Q: The target is toxin YoeB from Candidatus Daviesbacteria: MNLDPLRPKTVKYLQNHNLTTKFEKQVELLLRDFRHPGLHNELLEPKEFGVRSFRINRSYRALFIYDQDMDTIRIVKITKHYQ

The starting antibody Fv, numbered sequentially along each chain, is: VH: QVQLQQSGADLVRPGASVKLSCTASGFTFADSTIHWVKQRPEQGLEWIGRINVKKGVAKYAPKFQDKATLTADTSSNTAYLQLSSLTSEDTAVYYCGRNQNLDSWGQGTTLTVSS VL: DIVMTQSQKLMSTSVGDRVSITCKASQILVSRVAWYQQKPGQSPKPLIYLASDRYTGVPDRFTGSGSGTDFTLTINNVQSDDLADYFCLQYLYVPYTFGAGTKLELK

Folding the sequences together gives this model.
């Protein structure tokens, strides 16, 4: 399982919010165990769009798409956890 | 013992196509991913792409998308790299490699494109 | 594409020295870094995977370290057999990308 490169705005967002280290740890978990309970990996509504999220920390989540044919994850955006 | 045995050196004319082979032994070929890497004397190593052998699905680096075609034959445990519309820029050594981390490499195939 | 920068193209050393070869990535790699040794006329030989794990048969004087974007291959007690080119690979992102290499030679 691989990733598409992070977009520059995603890298900057992670840096500006001091999330880079925790994001790396959560991506490591995702790569080893897609269903790891510490990820809180969720398929978001509407389900037909295939957008999932995983937890970075208590305050932030990453939205992503998994392409099964290419076995590749694309990080769509980083968002603050439900407010 | 894991082995990737590549086809021998080839000399081809510009505009032709060539098909390079990589025959696997010592592991379950059908469950593997085979990568291809290009090396030129003054250039670094360049990743061409990979094929999931079981699914027959290939992923390419953008610069090789119109140059390279990856295929695999599970009955012969052989992966193939086809290069089309050959130019002098395709003169290189081509390696096959195994698995996500390229943990095994073939011995390389030298391709020379010359008029 | 992820850029892997090996800032030193050539390093001169003596037998018995300790040398460090660096590789910097343009994005975090989640430790998906491998190191290879290549001698003239040969295919790359795998040394390290997951930034720090040695392959079976690789001498323990070869150590990999680093995280995030900064990775290092350290060779302790350099032997004459260690004189070669050394490449890093990132294998997290597609396309995979290699560093340009560092040549290790004797003074």
């Amino acid at each position: 399982m691989n990733l598409d490169p992070l977009r520059p705005k995603t890298v900057k967002y992670l840096q500006n919010h001091n999330l880079t280290t925790k994001f790396e740890k959560q991506v490591e978990l995702l790569l080893r165990d897609f269903r790891h309970p510490g990820l809180h990996n969720e398929l978001l509504e509407p389900k037909e769009f295939g957008v999932r999220s995983f937890r970075i920390n208590r305050s932030y989540r990453a939205l992503f798409i998994y392409d099964q044919d290419m076995d590749t994850i694309r990080i769509v955006k980083i968002t603050k956890h439900y407010q | 013992q894991v082995q990737l045995q590549q086809s021998g050196a080839d000399l081809v004319r510009p505009g032709a196509s060539v098909k390079l082979s990589c025959t696997a032994s010592g592991f379950t070929f059908a469950d593997s991913t085979i990568h291809w890497v290009k090396q030129r004397p003054e250039q670094g190593l360049e990743w061409i792409g990979r094929i999931n052998v079981k699914k027959g699905v290939a992923k390419y680096a953008p610069k090789f998308q119109d140059k390279a075609t990856l295929t695999a034959d599970t009955s012969s445990n052989t992966a193939y790299l086809q290069l089309s519309s050959l130019t002098s820029e395709d003169t290189a050594v081509y390696y096959c490699g195994r698995n996500q981390n390229l943990d095994s490499w073939g011995q390389g195939t030298t391709l020379t494109v010359s008029s | 594409d992820i850029v892997m920068t090996q800032s030193q193209k050539l390093m001169s050393t003596s037998v018995g020295d300790r040398v460090s070869i660096t590789c910097k990535a343009s994005q975090i790699l989640v430790s998906r870094v491998a190191w290879y040794q290549q001698k003239p006329g040969q295919s790359p030989k795998p040394l390290i995977y997951l930034a720090s794990d040695r392959y079976t048969g690789v001498p323990d004087r070869f150590t990999g370290s680093g995280s995030g974007t900064d990775f290092t291959l350290t060779i302790n007690n350099v032997q004459s057999d260690d004189l070669a080119d050394y490449f890093c690979l990132q294998y997290l992102y597609v396309p995979y990308t290699f560093g340009a290499g560092t040549k290790l030679e004797l003074k």

A: None of these binders has been made or assayed; all structures and binding effects are predictions.

Q: With VL Q27I/V94S, is the complex more or less stable?

A: Far less stable, the prediction says. In the starting template, VL Q27 rests on target P5 and L6 and hydrogen-bonds to the L6 backbone, while VL V94 lies against target N2. Isoleucine cannot make that bond and serine offers less surface, but the mutant has no reliable pose to confirm either explanation.

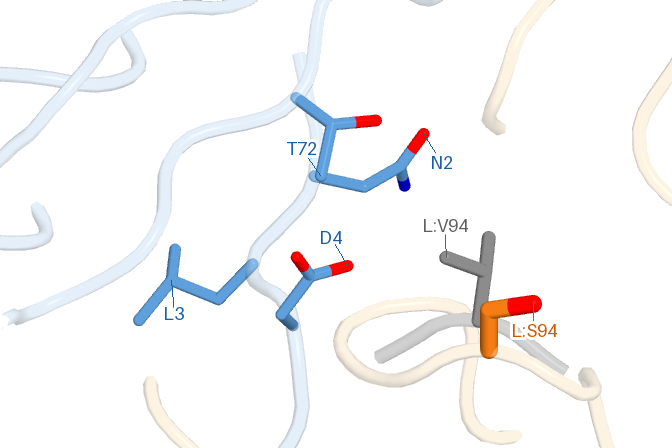
VL V94S near target N2, L3 and D4, with the old side chain gray, the new one orange and target residues blue. Throughout, dashed lines are the polar contacts of just the one model drawn; some don't hold up in repeat predictions, and the text doesn't count them.

Q: Does VL I28W/L92N hold the target more firmly than the template does?

A: No, it is predicted to hold far less firmly. VL I28 normally sits against target F23 and E24, and the VL L92 backbone bonds to target N2 and L3. Tryptophan may be too bulky beside the helix, though the mutant's placement is uncertain.

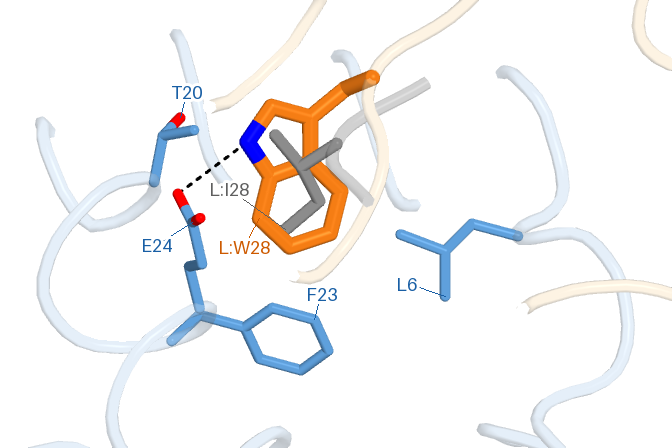
VL I28W beside target T20, F23 and E24.

Q: If the template acquires VL V30W/Y91V, which way does binding move?

A: Sharply downward, as modelled. VL V30 fits against target E24, V27 and E28, and VL Y91 bonds through its backbone to target N2. No dependable complex emerges, so crowding by tryptophan and lost support for the loop are only possibilities.

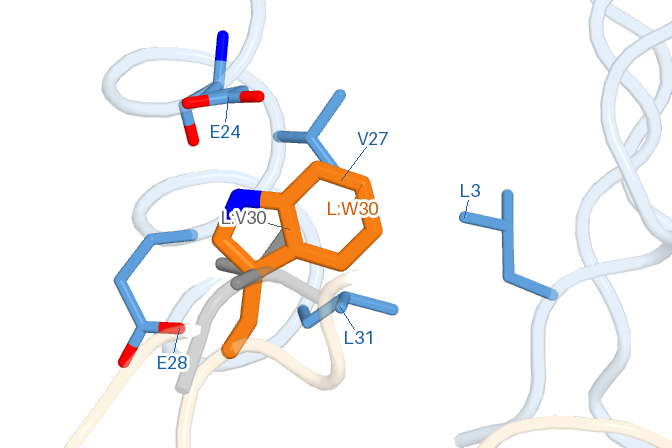
VL V30W with target E24, V27 and E28.

Q: Does VL V30A/V94T improve binding, or is it a liability?

A: It's a large predicted liability. VL A30 touches only target E28 and loses the backbone bond to target E24. The salt bridge from VL R32 to target E28 also goes, as does the hold of VL Q27 on target L6. A new hydrogen bond from VL T94 to target D4 and added packing elsewhere apparently cannot compensate.

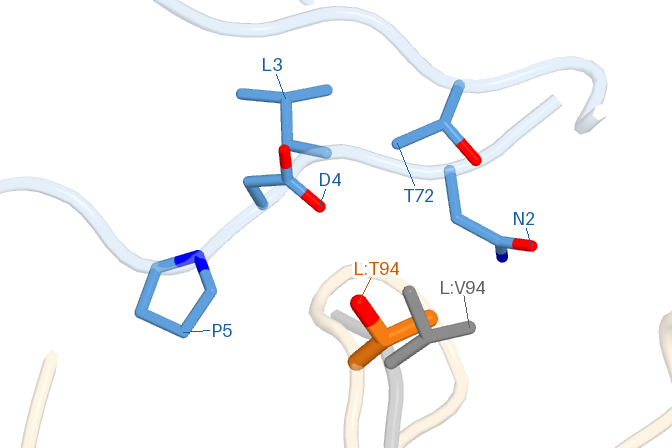
VL V94T near target N2, L3 and D4.

Q: Does VL R32Y/Y91N do anything to binding at all?

A: Yes, it greatly weakens predicted binding. VL R32 pairs with target E28 and leans on target L31, and tyrosine lacks the charge for that pairing. Replacing VL Y91 might also disturb its backbone bond to target N2, but the new geometry is unresolved.

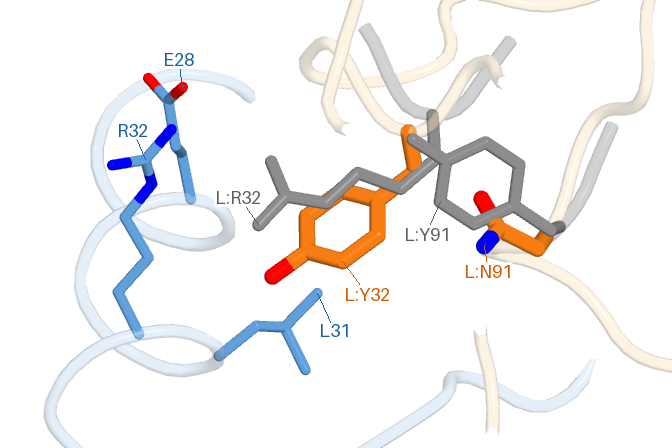
VL R32Y/Y91N with target E28, L31 and R32.

Q: Would VH V57F with VL V30A make the complex more or less stable?

A: Far more stable, by prediction, and this becomes the template. VH V57 touches target M70, whereas the longer phenylalanine lies against target D69. VL A30 gives up valine's packing but keeps the backbone bond to target E24. The ring may cover the target's loop better, although neither mutation is assessed alone.

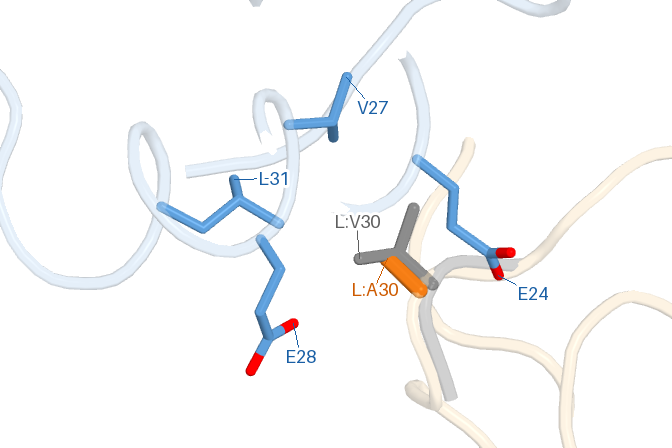
VL V30A beside target E24, V27 and E28.

Q: Is the target bound more firmly after VH R50M with VL Y96R?

A: No, far less firmly in the model. VH R50 hydrogen-bonds to target N2 and the M70 backbone; methionine only grazes N2. VL R96 gains a bond to that asparagine, but the VL Y91 and L92 backbones lose theirs. Extra packing by VL L92 seems a poor exchange for this polar network.

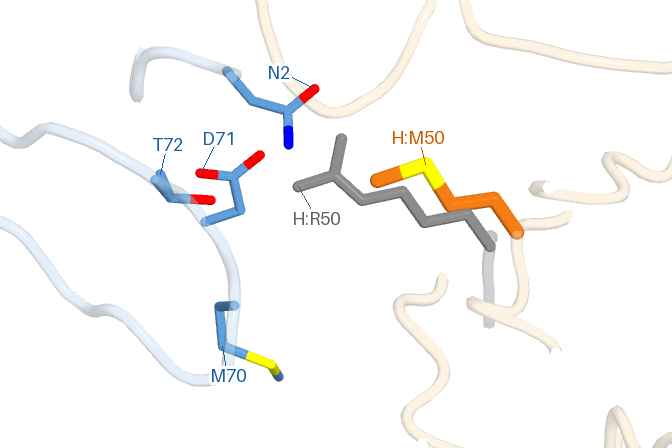
VH R50M near target N2 and M70.

Q: Where does binding go with VL I28N/L92A?

A: Steeply down, according to the prediction. Asparagine is a polar substitute for VL I28 against target F23, and alanine may give less support to the backbone that bonds target N2 and L3. Without a trustworthy pose, both remain inferences.

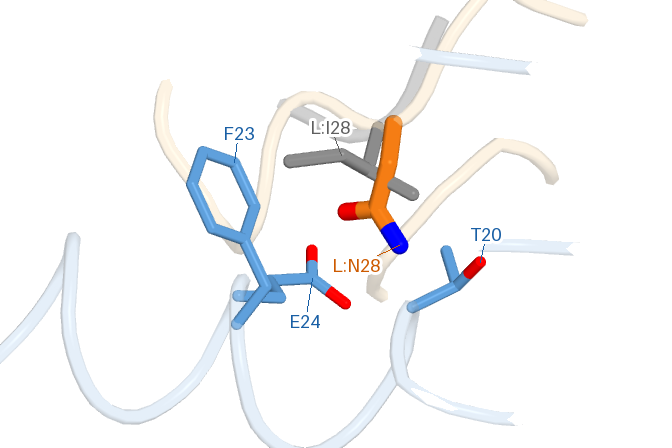
VL I28N, overlaid on the template's pose, with target T20, F23 and E24.

Q: Is VH K55L with VL L92A an improvement or a liability?

A: A serious liability for computed binding, with no settled pose. VH K55 only brushes target Q68, while VL L92 bonds to target N2 and L3. Those are backbone bonds, yet every mutant replacing this leucine fares badly, so its side chain may help shape the loop.

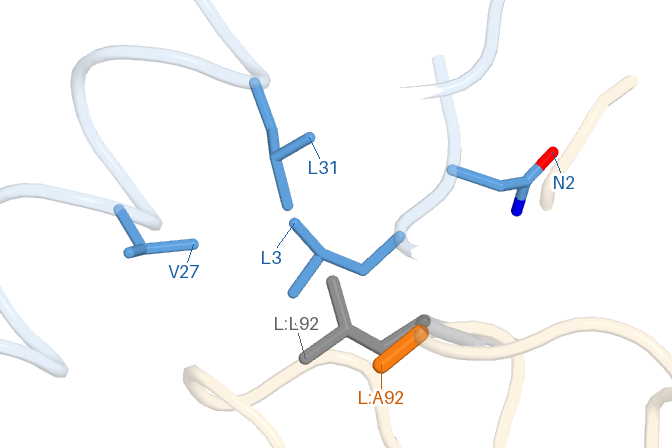
VL L92A with target N2, L3, V27 and L31.

Q: Does VH K55L/F57H affect binding at all?

A: Yes, it is predicted to weaken it. VH L55 loses the glancing contact with target Q68, while VH H57 still rests on target D69. The smaller, more polar ring may pack less well, but the contacts explain little here.

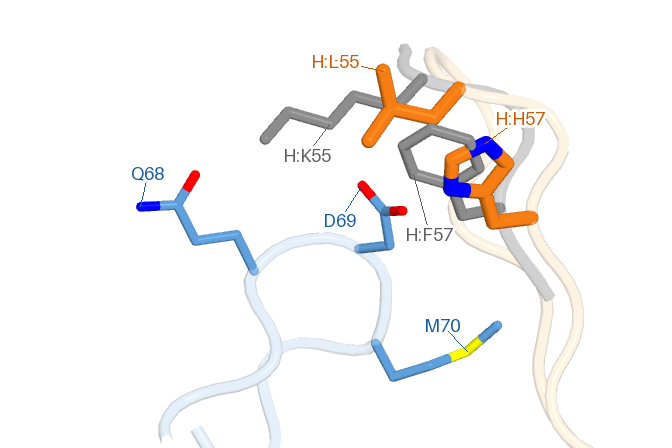
VH K55L/F57H beside target Q68, D69 and M70.

Q: If VL R32K/V94T goes in, is the complex more or less stable?

A: Much less stable, as computed. Lysine keeps the charge VL R32 offers target E28, and threonine roughly keeps the shape VL V94 presents to target N2. Arginine's reach or valine's nonpolar surface may matter, but the mutant cannot be placed reliably.

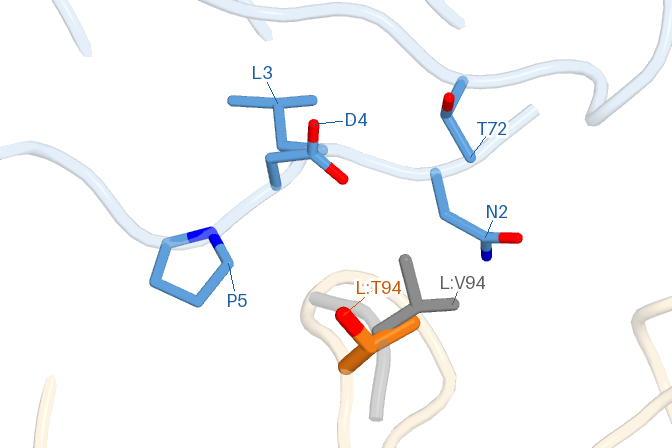
VL V94T with target N2, L3, D4 and P5.

Q: I'm curious whether VL I28K/S31N gives a firmer hold.

A: No, the expected hold is far looser, and the pose is uncertain. VL S31 hardly meets target E24, whereas VL I28 nestles against target F23 and E24. Lysine could in principle pair with the glutamate, but may replace a branched hydrophobic side chain poorly.

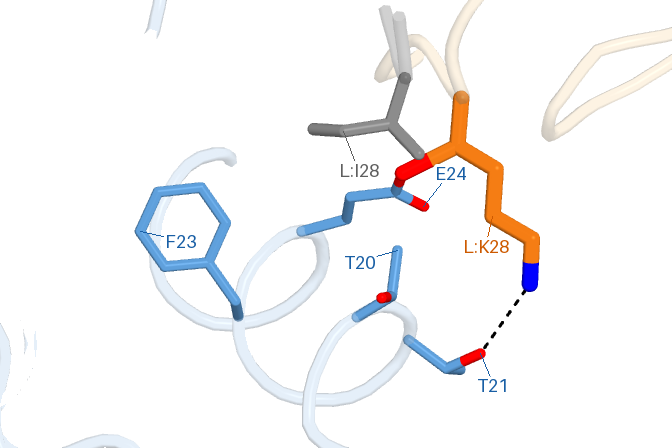
VL I28K near target T20, F23 and E24.

Q: Suppose the template takes VH F57I with VL R32P. Which way does binding move?

A: Far downward in the prediction, leaving no clear pose. The ring on target D69 and the charge facing target E28 are both removed, and proline could also distort the first VL binding loop.

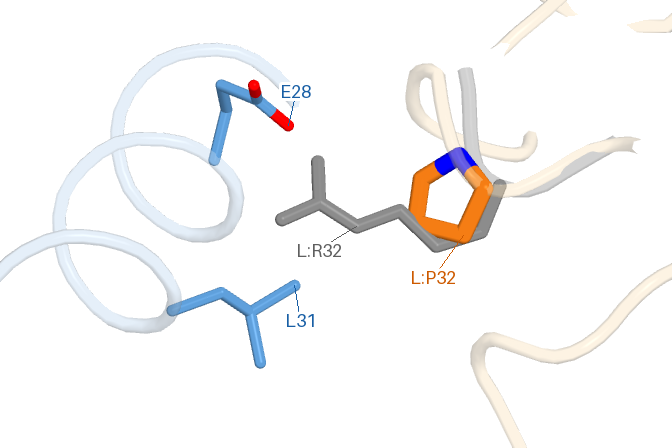
VL R32P, overlaid on the template's pose, with target E28 and L31.

Q: Does VL Y91S/Y93R help binding or hurt it?

A: It hurts predicted binding badly. VL Y93 spreads across target L3, D4 and P5, and the VL Y91 backbone bonds to target N2. Losing both rings plausibly removes packing and loop support, though the mutant's own contacts are unknown.

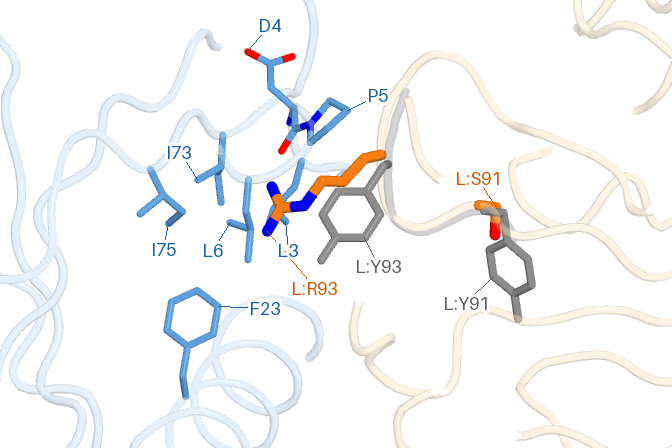
VL Y91S/Y93R, overlaid on the template's pose, with target L3, D4 and P5.

Q: Does VL A30I/V94I make any difference?

A: Yes, modelled binding is much weaker. VL I94 keeps valine's contacts. VL I30 packs against target E24, V27 and E28 but loses the backbone bond to E24, and other VL residues lose packing with target P5, L6 and F23. The added bulk may shift the binder out of position.

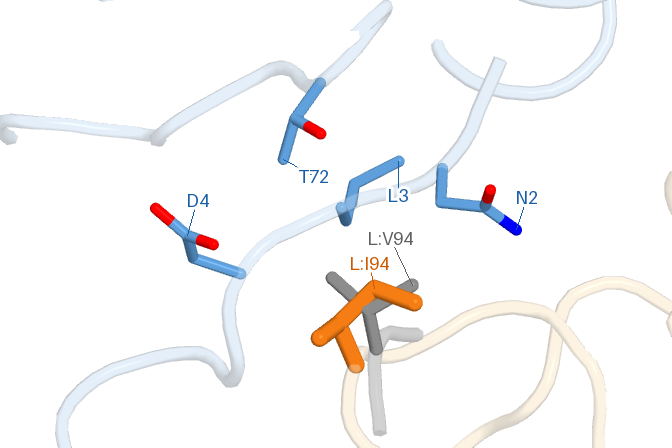
VL V94I beside target N2, L3 and D4.

Q: Is the complex more or less stable with VH I34M and VL V33L?

A: More stable, the prediction says, so this becomes the template. Neither position makes steady contact with the target before or after. The mutations may adjust packing beneath the binding loops, but the contacts don't explain the gain.

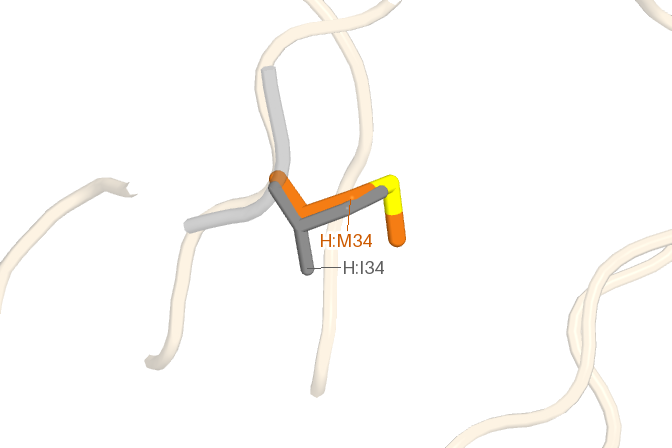
VH I34M, with no target residue close enough to draw.

Q: Does VL Y93L/Y96S leave the target more firmly bound?

A: No, far less firmly as modelled, with no convincing pose. Leucine lacks the flat face that VL Y93 lays over target L3, D4 and P5. VL Y96 only skims target N2, though it might brace its neighbours.

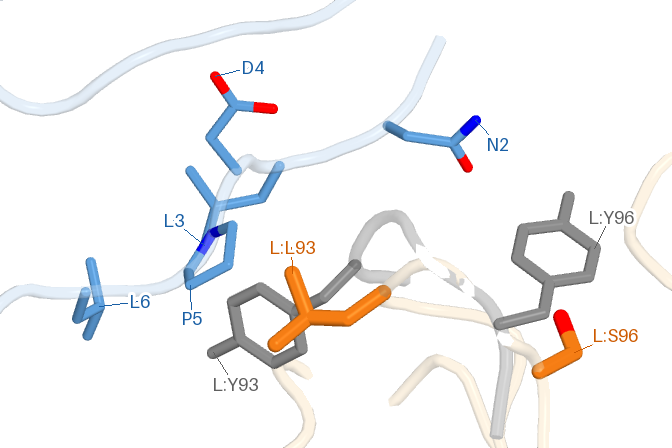
VL Y93L/Y96S near target N2, L3, D4 and P5.

Q: Which design comes out best overall?

A: The one carrying VH I34M/V57F and VL V30A/V33L. It is predicted to bind far better than the start, with a confidently modelled interface. Its sequence is: VH: QVQLQQSGADLVRPGASVKLSCTASGFTFADSTMHWVKQRPEQGLEWIGRINVKKGFAKYAPKFQDKATLTADTSSNTAYLQLSSLTSEDTAVYYCGRNQNLDSWGQGTTLTVSS VL: DIVMTQSQKLMSTSVGDRVSITCKASQILASRLAWYQQKPGQSPKPLIYLASDRYTGVPDRFTGSGSGTDFTLTINNVQSDDLADYFCLQYLYVPYTFGAGTKLELK

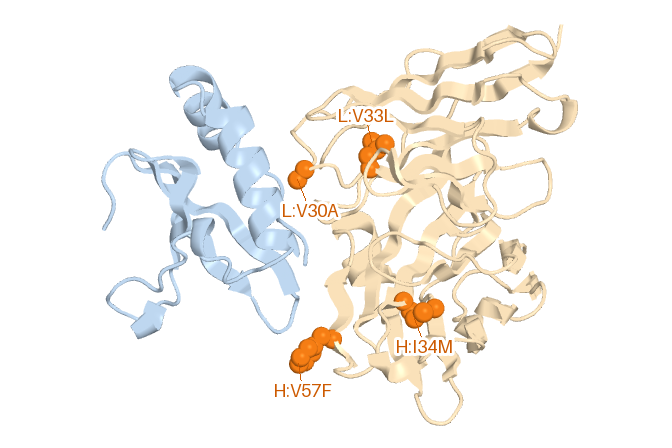
The whole final complex, with the target pale blue, the binder pale orange and side chains that differ from the start as orange spheres.

Q: What does this target want from a binder?

A: At the target's N-terminus, the predictions favor hydrogen bonds: VH R50 and the VL Y91 and L92 backbones to target N2, the VL L92 and V94 backbones to target L3, and VH Q100 to target M1. Beside these, they favor aromatic VL Y93, compact nonpolar VL V94 and polar VL Q27.

Along the target's helix, they favor hydrophobic VL I28 against F23, VL R32 paired with E28, and a small residue at VL 30 that keeps its backbone bond to E24. On the target's loop, the best design sets aromatic VH F57 against D69 and VH K59 against M70, with hydrophobic VH M34 and VL L33 away from the interface.

They disfavor bulk at VL 30, replacing either interface arginine, removing the tyrosine rings of the third VL loop, and trading established hydrogen bonds for extra packing. Because the mutations come in pairs, each single-position preference remains an inference.